The target is a biliverdin-producing heme oxygenase from Oligoflexus, a member of the enzyme family that opens the heme ring. Its binding site here is largely helical, and the binder is a 64-residue miniprotein.

Target sequence: MHPSLTTANTQGTLAKTGPSGSFAEDLMILQRLRTETRPHHDRLDNHPLMVQLMSPAVSRPLYESILKKFLGFYQSVEPHLAAFDHWPSLDINLKEKLKTPSLLRDLSSLNVMAKDIPSSPAPDWIHDEASAMGNFYVMEGSTLGGQIITRHVASRLHLSPDNGLAFFSSYGDAVGVRWKETRDALVRFAEQSHAEDVMIESAKKTFEALATWLDKN

Starting binder: MDEVDELIKIAIKNDLSPEDVFDILEEFFDFAAKTNDKEAIEKKAKSLIKKVIKRKKERNLKKK

The predicted pose of the binder on its target:
Amino acid sequence: MHPSLTTANTQGTLAKTGPSGSFAEDLMILQRLRTETRPHHDRLDNHPLMVQLMSPAVSRPLYESILKKFLGFYQSVEPHLAAFDHWPSLDINLKEKLKTPSLLRDLSSLNVMAKDIPSSPAPDWIHDEASAMGNFYVMEGSTLGGQIITRHVASRLHLSPDNGLAFFSSYGDAVGVRWKETRDALVRFAEQSHAEDVMIESAKKTFEALATWLDKN
Amino acid sequence: MDEVDELIKIAIKNDLSPEDVFDILEEFFDFAAKTNDKEAIEKKAKSLIKKVIKRKKERNLKKK
């Protein structure tokens, strides 16, 4: 099938897509995201709170403080993802991907009052669909590592997905399938929009914003 | 995908870092995106499972 469903925005279309494109899937955006955000990802992983979270000495108060920070970040960011309507065209049900509800459930399970938890500053780098997709990459990519965090914290603090670990255990056994859905959406969006640079810059800003937020008291 | 679920379970069991899990799954997904050969995909998953187990063994030797 050769329908030019893609249209040139500035020049005549050169877009060619075939029905057999499963072998020709262009993964360039995923490779660029992974490579170009690696330093930002490493900075977050090496943040003192994240290091302490994964240490043998992790404590209930430390874990609770990290959940509060994550709630503040996700509740600030996620409404700005929800403001866009491109998600169904990419086979994404965004409502099922939002994590603010899981963070609220976790804090409730831990008897932590959520109503006065500060939100991070408004995400001024999320201003269009491409920047929303870059942010989405970071938020969804973190769910893979979350499975490791879940095992560690469950063991050390005697918690479970139903009791304090809903956020880090996002998607449970479906985490791999959900990540594949995100990968496919990112590839299709990049192919349609040609906005890879915006997607990558937004992913970088997302990592930076979270790390900066974790620095605050 | 059953192969992805197995990879994740093995990675968790073997205490891989979050970054290592991400990298191993990305390696699998990159491979799986380039082929429809189901046997090759299964073989790749088994190879990555062995890689996870080997990496754990090497870390244990280094810890002393």
């Amino acid at each position: 099938m050769h329908p030019s469903l893609t249209t040139a925005n500035t020049q005549g279309t050169l877009a060619k897509t075939g029905p057999s494109g499963s072998f020709a899937e262009d993964l360039m955006i995923l490779q660029r995201l992974r490579t170009e955000t690696r330093p930002h990802h490493d900075r977050l992983d090496n943040h003192p709170l994240m290091v302490q979270l994964m240490s043998p000495a992790v404590s209930r108060p430390l874990y609770e403080s990290i959940l509060k920070k994550f709630l503040g970040f996700y509740q600030s960011v996620e409404p700005h993802l929800a403001a866009f309507d491109h998600w169904p065209s990419l086979d994404i049900n965004l409502k099922e991907k939002l994590k603010t509800p899981s963070l609220l459930r976790d804090l409730s399970s831990l008897n932590v009052m959520a109503k006065d938890i500060p939100s991070s500053p408004a995400p001024d780098w999320i201003h269009d669909e491409a920047s929303a997709m870059g942010n989405f990459y970071v938020m969804e990519g973190s769910t893979l590592g979350g499975q490791i965090i879940t095992r560690h914290v469950a063991s050390r603090l005697h918690l479970s997905p139903d009791n304090g670990l809903a956020f880090f255990s996002s998607y449970g056994d479906a985490v791999g399938v959900r990540w594949k859905e995100t990968r496919d959406a990112l590839v299709r969006f990049a192919e349609q929009s040609h906005a890879e640079d915006v997607m990558i810059e937004s992913a970088k800003k997302t990592f930076e914003a979270l790390a900066t937020w974790l620095d605050k008291n | 995908m059953d192969e992805v679920d197995e990879l994740i379970k093995i990675a968790i069991k073997n205490d891989l870092s979050p970054e290592d899990v991400f990298d191993i799954l990305e390696e699998f997904f990159d491979f799986a995106a380039k082929t429809n050969d189901k046997e090759a995909i299964e073989k790749k998953a088994k190879s990555l499972i062995k890689k996870v187990i080997k990496r754990k063994k090497e870390r244990n030797l280094k810890k002393k």

One side of the site is charged, with target residues Arg34, Arg38, Asp42 and Asp45 around His41. The middle includes Tyr137, Gly141, Leu144, Gly145 and Ile148, with Gln147 and Arg151 on the same helix. Another stretch supplies Val175, Gly176, Trp179, Lys180 and Arg183. The binder meets this surface mainly through its first two helices.

All structures and binding effects described here are computed predictions, not experimental findings. Each mutant is made from and compared with the parent sequence, meaning the best design up to that point. Changes are always in the binder, and those made together share a single outcome.

The first mutant, L16P with F29Y, is strongly disfavored by the calculation. Loop residue 16 gives up a marginal contact with target Ile148. Binder Phe29 lies against target Trp179, Lys180 and Arg183, whereas the tyrosine meets Leu144, Val175 and Gly176 in a different binding pose. Either the added hydroxyl or the proline's constraint on the loop could be responsible.

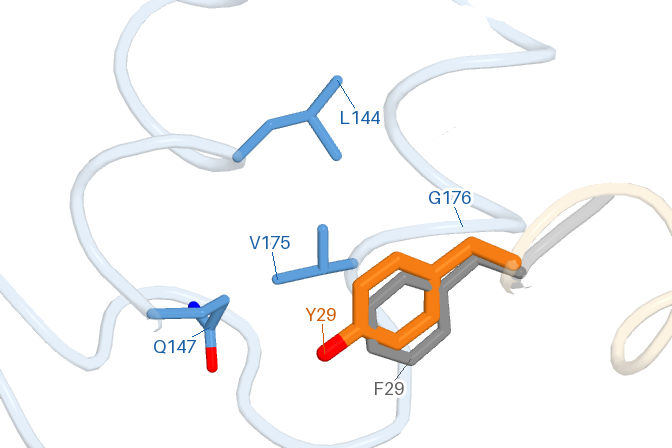
F29Y near target Leu144, Gln147, Val175 and Gly176, with the old binder laid onto the new pose; the old side chain is gray, the new one orange and the target's residues blue. Only one of the repeated predictions is pictured each time, with dashes for its possible hydrogen bonds; the discussion ignores those that don't recur across predictions.

P18A with E26A is predicted to destabilize the complex. In the binder's second helix, Pro18 rests on target Gly145 and Ile148, but alanine reaches only the glycine. Glu26 forms salt bridges with target Arg34 and Arg183 and a hydrogen bond to Trp179, while alanine merely touches the tryptophan. The pose shifts, and losing the carboxylate between these arginines is a plausible cost.

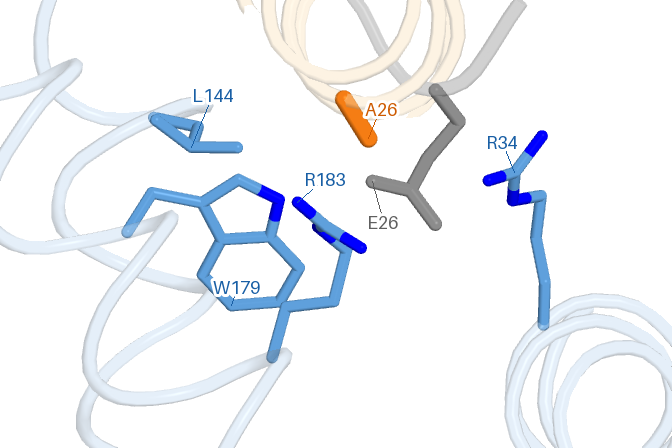
E26A with target Arg34, Leu144, Trp179 and Arg183.

Combining M1Q, I8L and K34F gives a mutant that the calculation disfavors. Binder residue 1 moves from target Lys180 to Asp173, and residue 34 loses its faint contacts. Leu8 gains packing against target Gln147, Ile148 and Arg151, but in the shifted pose binder Glu26 loses its hydrogen bond to Trp179 and its packing on Arg183. A local gain may be outweighed elsewhere.

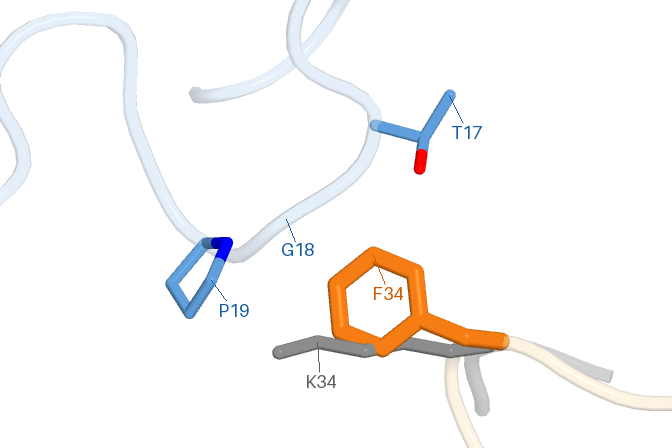
K34F near target Thr17, Gly18 and Pro19, with the old binder laid onto the new pose.

E19S with D23E is predicted to stabilize the complex. Binder Glu19 pairs with target Arg38, but also brings its negative charge close to Asp42 and Asp45. The small, neutral serine hydrogen-bonds to all three and sits against His41, so relief of charge repulsion is a likely explanation. Glu23 keeps the Arg38 salt bridge that aspartate made. As the pose adjusts, binder Ser17 gains a hydrogen bond to target Asp45, and Asp5 pairs with target Arg151. This mutant becomes the parent sequence.

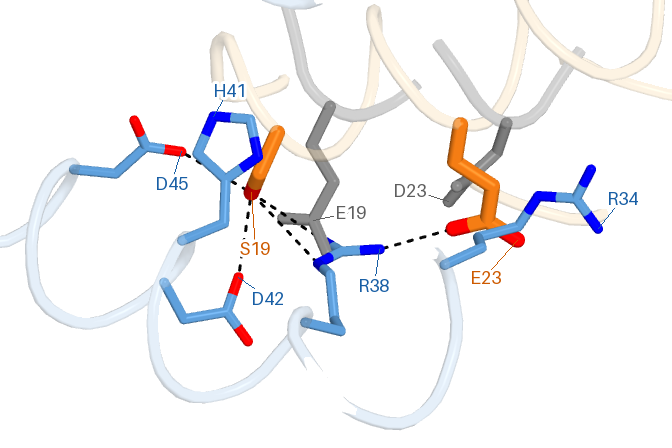
E19S and D23E with target Arg34, Arg38, His41, Asp42 and Asp45.

E27D with K46N is favored by the calculation. Binder residue 27 forms a salt bridge with target Arg34 at either length, and residue 46, in the third helix, has no lasting target contact before or after. Some packing is even lost elsewhere, so the contacts do not explain the gain. Both changes are carried forward.

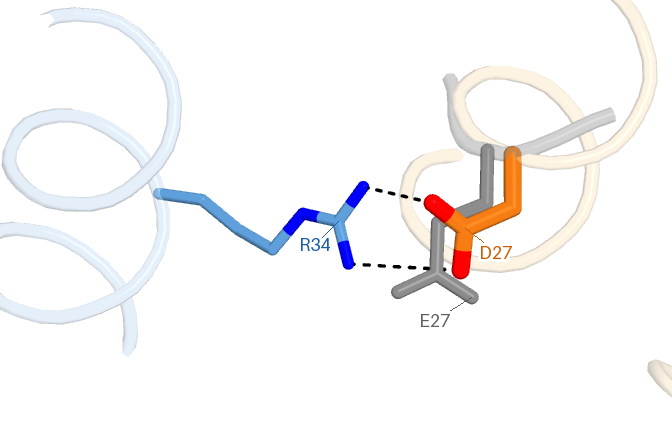
E27D with target Arg34.

The pair A11G and F22Y is predicted to destabilize the complex. Binder Phe22 nestles among target His41, Tyr137, Gly141, Leu144 and Trp179. Tyrosine keeps these neighbors and adds a hydrogen bond to Tyr137, while residue 11 only grazes target Ile148 in either form. The cost may come from burying a hydroxyl or from placing flexible glycine in the first helix.

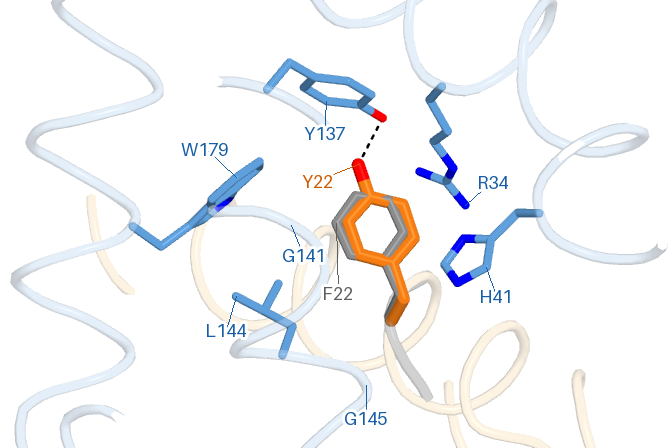
F22Y with target Arg34, His41, Tyr137, Gly141, Leu144, Gly145 and Trp179.

Together, V21E, E23R and L25P are strongly disfavored, and the calculation finds no reliable pose. In the parent sequence, Val21 covers target Ile148, Glu23 pairs with Arg38, and Leu25 lies against Leu144 and Gln147. The mutant puts a charge at a nonpolar contact, an arginine opposite an arginine, and a proline within a helix. Any of these could be enough.

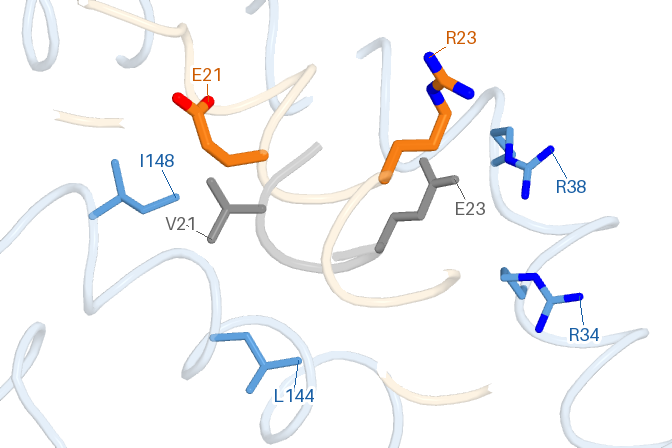
E23R and V21E with target Arg34, Arg38, Leu144 and Ile148.

I8V with L25A is predicted to destabilize the complex greatly. Binder Ile8 by now spans target Gln147, Ile148 and Arg151, but valine retains only Gln147. Ala25 keeps target Leu144 and loses Gln147, and the pose moves. Both side chains face the same target helix, and shortening them probably leaves it poorly covered.

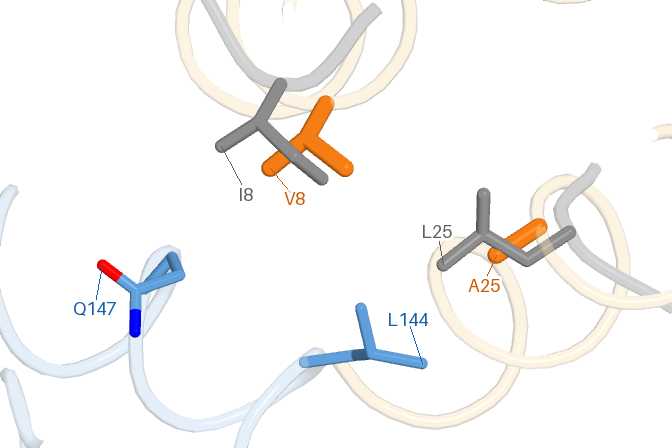
I8V and L25A with target Leu144 and Gln147, with the old binder laid onto the new pose.

The calculation strongly disfavors S19E, E23D and D27E, which restore the starting residues at these positions. Binder Glu19 trades the serine's hydrogen bonds for a salt bridge to target Arg38 and again sits near the negative Asp42 and Asp45. Asp23 still pairs with Arg38, but binder Asp20 no longer does, and Glu27 does not hold target Arg34. This supports the value of the earlier changes as a group.

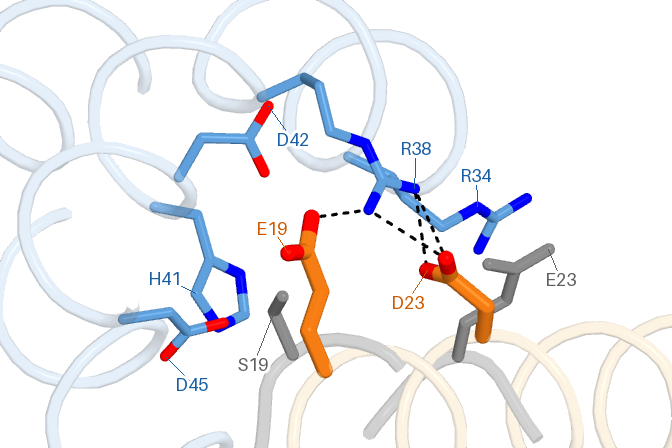
S19E and E23D with target Arg34, Arg38, His41, Asp42 and Asp45.

With I8Q, V21Y and D30W, the complex is predicted to be less stable. Binder Gln8 hydrogen-bonds to target Arg151 but gives up Gln147 and Ile148. Tyr21 contacts Ile148 just as valine did, and Trp30 touches target Leu27 and Arg183 at the expense of the Arg183 salt bridge. The added bulk apparently does not repay the lost packing and charge pairing.

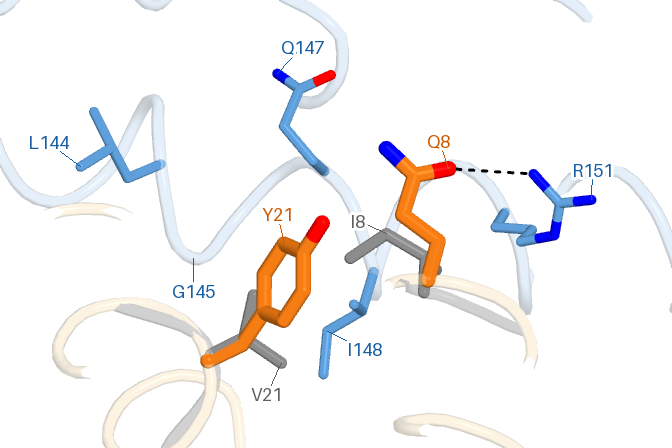
I8Q and V21Y with target Leu144, Gly145, Gln147, Ile148 and Arg151.

The mutant carrying D2N, D5K and E26D is favored by the calculation. Binder residue 2 stays clear of the target, and residue 5 loses its salt bridge to Arg151, a target residue that binder Lys9 now approaches despite their like charges. At position 26, the parent's glutamate pairs with target Arg34 and touches Trp179. Aspartate keeps both, and adds a salt bridge to Arg183 and a hydrogen bond to Trp179. The shorter acid seems to fit this pose better, although its effect is not isolated. All three changes enter the parent sequence.

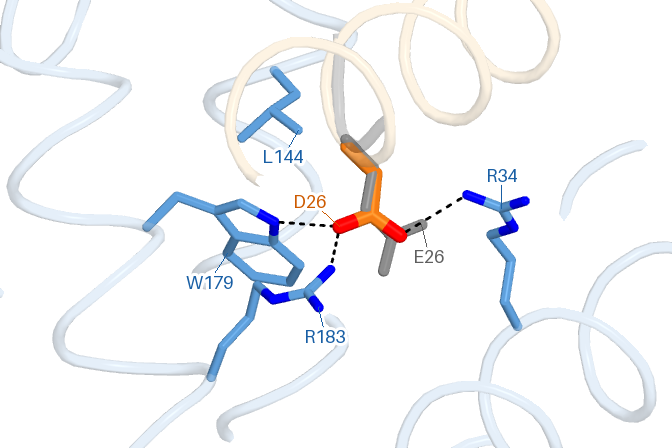
E26D with target Arg34, Leu144, Trp179 and Arg183.

For S19E, D26E and F29L, the prediction is a large destabilization. Binder Glu19 hydrogen-bonds to target His41 but again carries its charge close to Asp45. Glu26 gains a hydrogen bond to target Tyr137 while losing the polar links to Arg183 and Trp179. Binder Phe29, which now lies on target Leu144, Val175 and Gly176, gives way to a leucine that meets Gly176 and Trp179. The loss may be spread over all three positions.

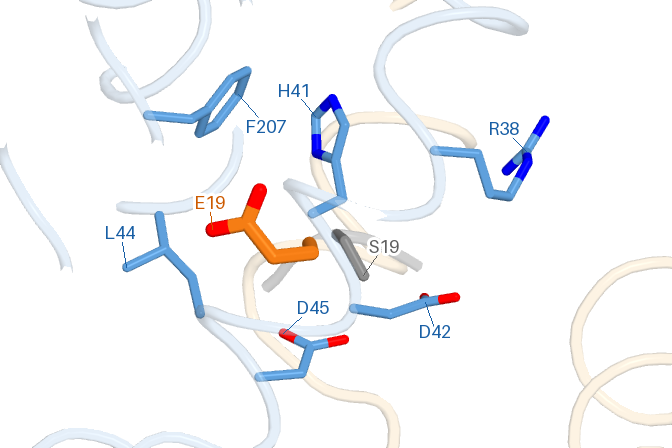
S19E with target Arg38, His41, Asp42, Leu44, Asp45 and Phe207.

I12T, D26E and F29D together are heavily disfavored by the calculation, with no dependable pose. In the parent sequence, Ile12 packs against target Ile148 and Arg151, and Phe29 covers a nonpolar patch. Threonine and especially aspartate are likely poor substitutes on such surfaces, and lengthening Asp26 may add to the cost.

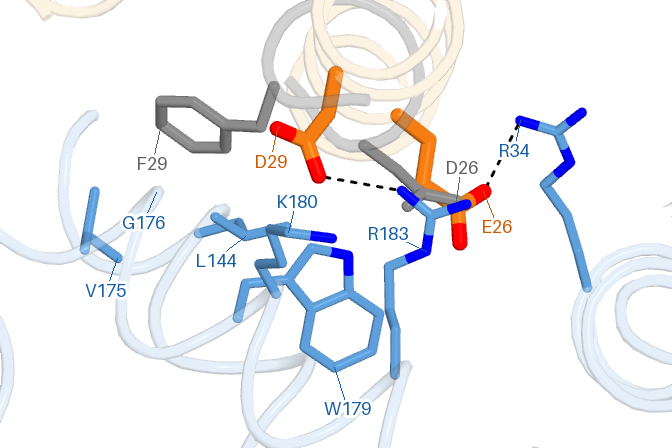
D26E and F29D with target Arg34, Leu144, Val175, Gly176, Trp179, Lys180 and Arg183.

P18M with L25V is predicted to destabilize the complex substantially. Binder Pro18 fits against target Asp45, Gly145, Ile148 and Ile149, whereas methionine reaches Met50 and leaves Ile148. Val25 keeps target Leu144 but loses Gln147. The pose shifts, and binder Ile8 comes away from Gln147, Ile148 and Arg151. A longer residue at 18, or a shorter, beta-branched one at 25, may unseat the neighboring helix.

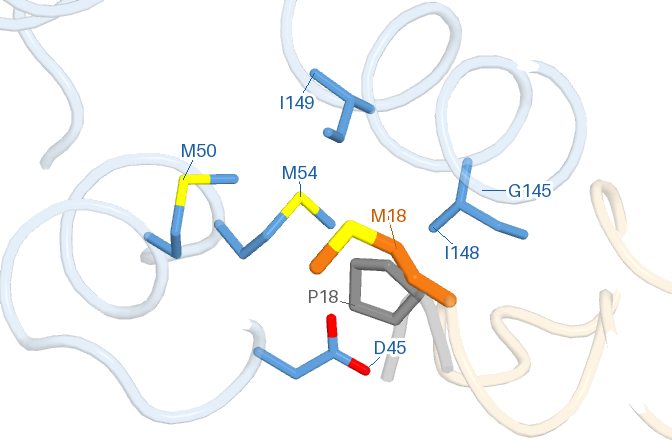
P18M with target Asp45, Met50, Met54, Gly145, Ile148 and Ile149.

L7I with K64Q leaves the predicted stability about the same. Neither the first-helix position nor the binder's last residue makes a persistent target contact in either form, which probably explains the tolerance. The parent sequence is retained.

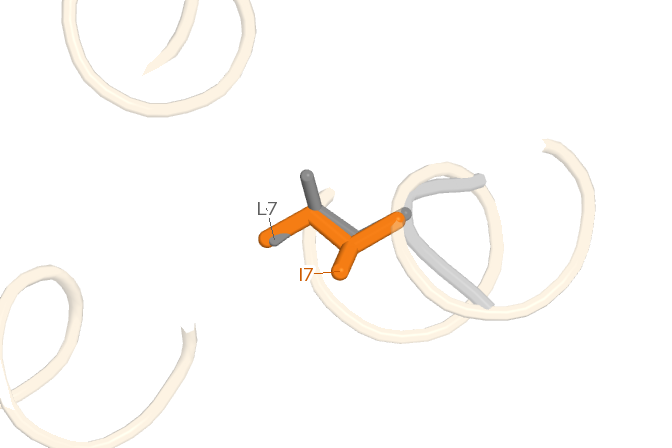
L7I, with no target residue close enough to be drawn.

The calculation is essentially indifferent to I12L with R59K. Binder Leu12 keeps the isoleucine's contacts with target Ile148 and Arg151 and adds His152, while residue 59 stays off the interface. Position 12 appears to accept either hydrophobic isomer, and the parent sequence again stays.

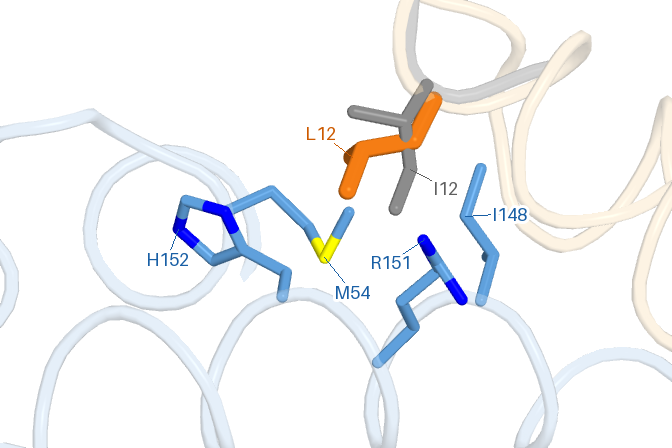
I12L with target Met54, Ile148, Arg151 and His152.

The best design overall carries D2N, D5K, E19S, D23E, E26D, E27D and K46N. The calculation strongly favors it over the start and models its interface with confidence.

Final binder: MNEVKELIKIAIKNDLSPSDVFEILDDFFDFAAKTNDKEAIEKKANSLIKKVIKRKKERNLKKK

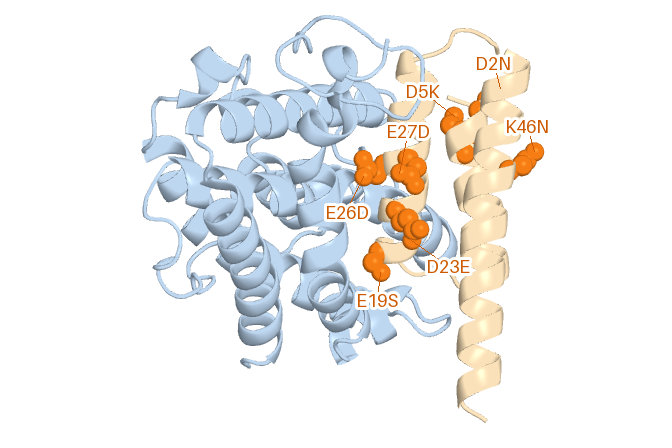
The whole final complex, with the target pale blue, the binder pale orange and the side chains that differ from the start as orange spheres.

For this target, the predictions favor a hydrophobic center with carefully placed polar groups around it, bearing in mind that every mutant combines changes. Binder Ile8, isoleucine or leucine at 12, Pro18, Val21 and Leu25 cover the target helix running from Leu144 to Arg151. Phe22 sits among target His41, Tyr137, Gly141, Leu144 and Trp179, and Phe29 covers Leu144, Val175 and Gly176.

On the polar side, the predictions favor a small, neutral hydrogen-bonding residue, serine, at binder position 19, facing target Arg38, Asp42 and Asp45. Acids suit the target's arginines: binder Asp20 and Glu23 at Arg38, Asp27 at Arg34, Asp30 at Arg183, and Asp26 between Arg34 and Arg183, where it also hydrogen-bonds to Trp179.

The calculation argues against glutamate at binder position 19, shortening Ile8 or Leu25, replacing Pro18 or Phe29, removing the acids that face arginines, and putting charges into the hydrophobic center. An extra hydrogen bond or a bulkier side chain is not by itself a sign of better predicted binding.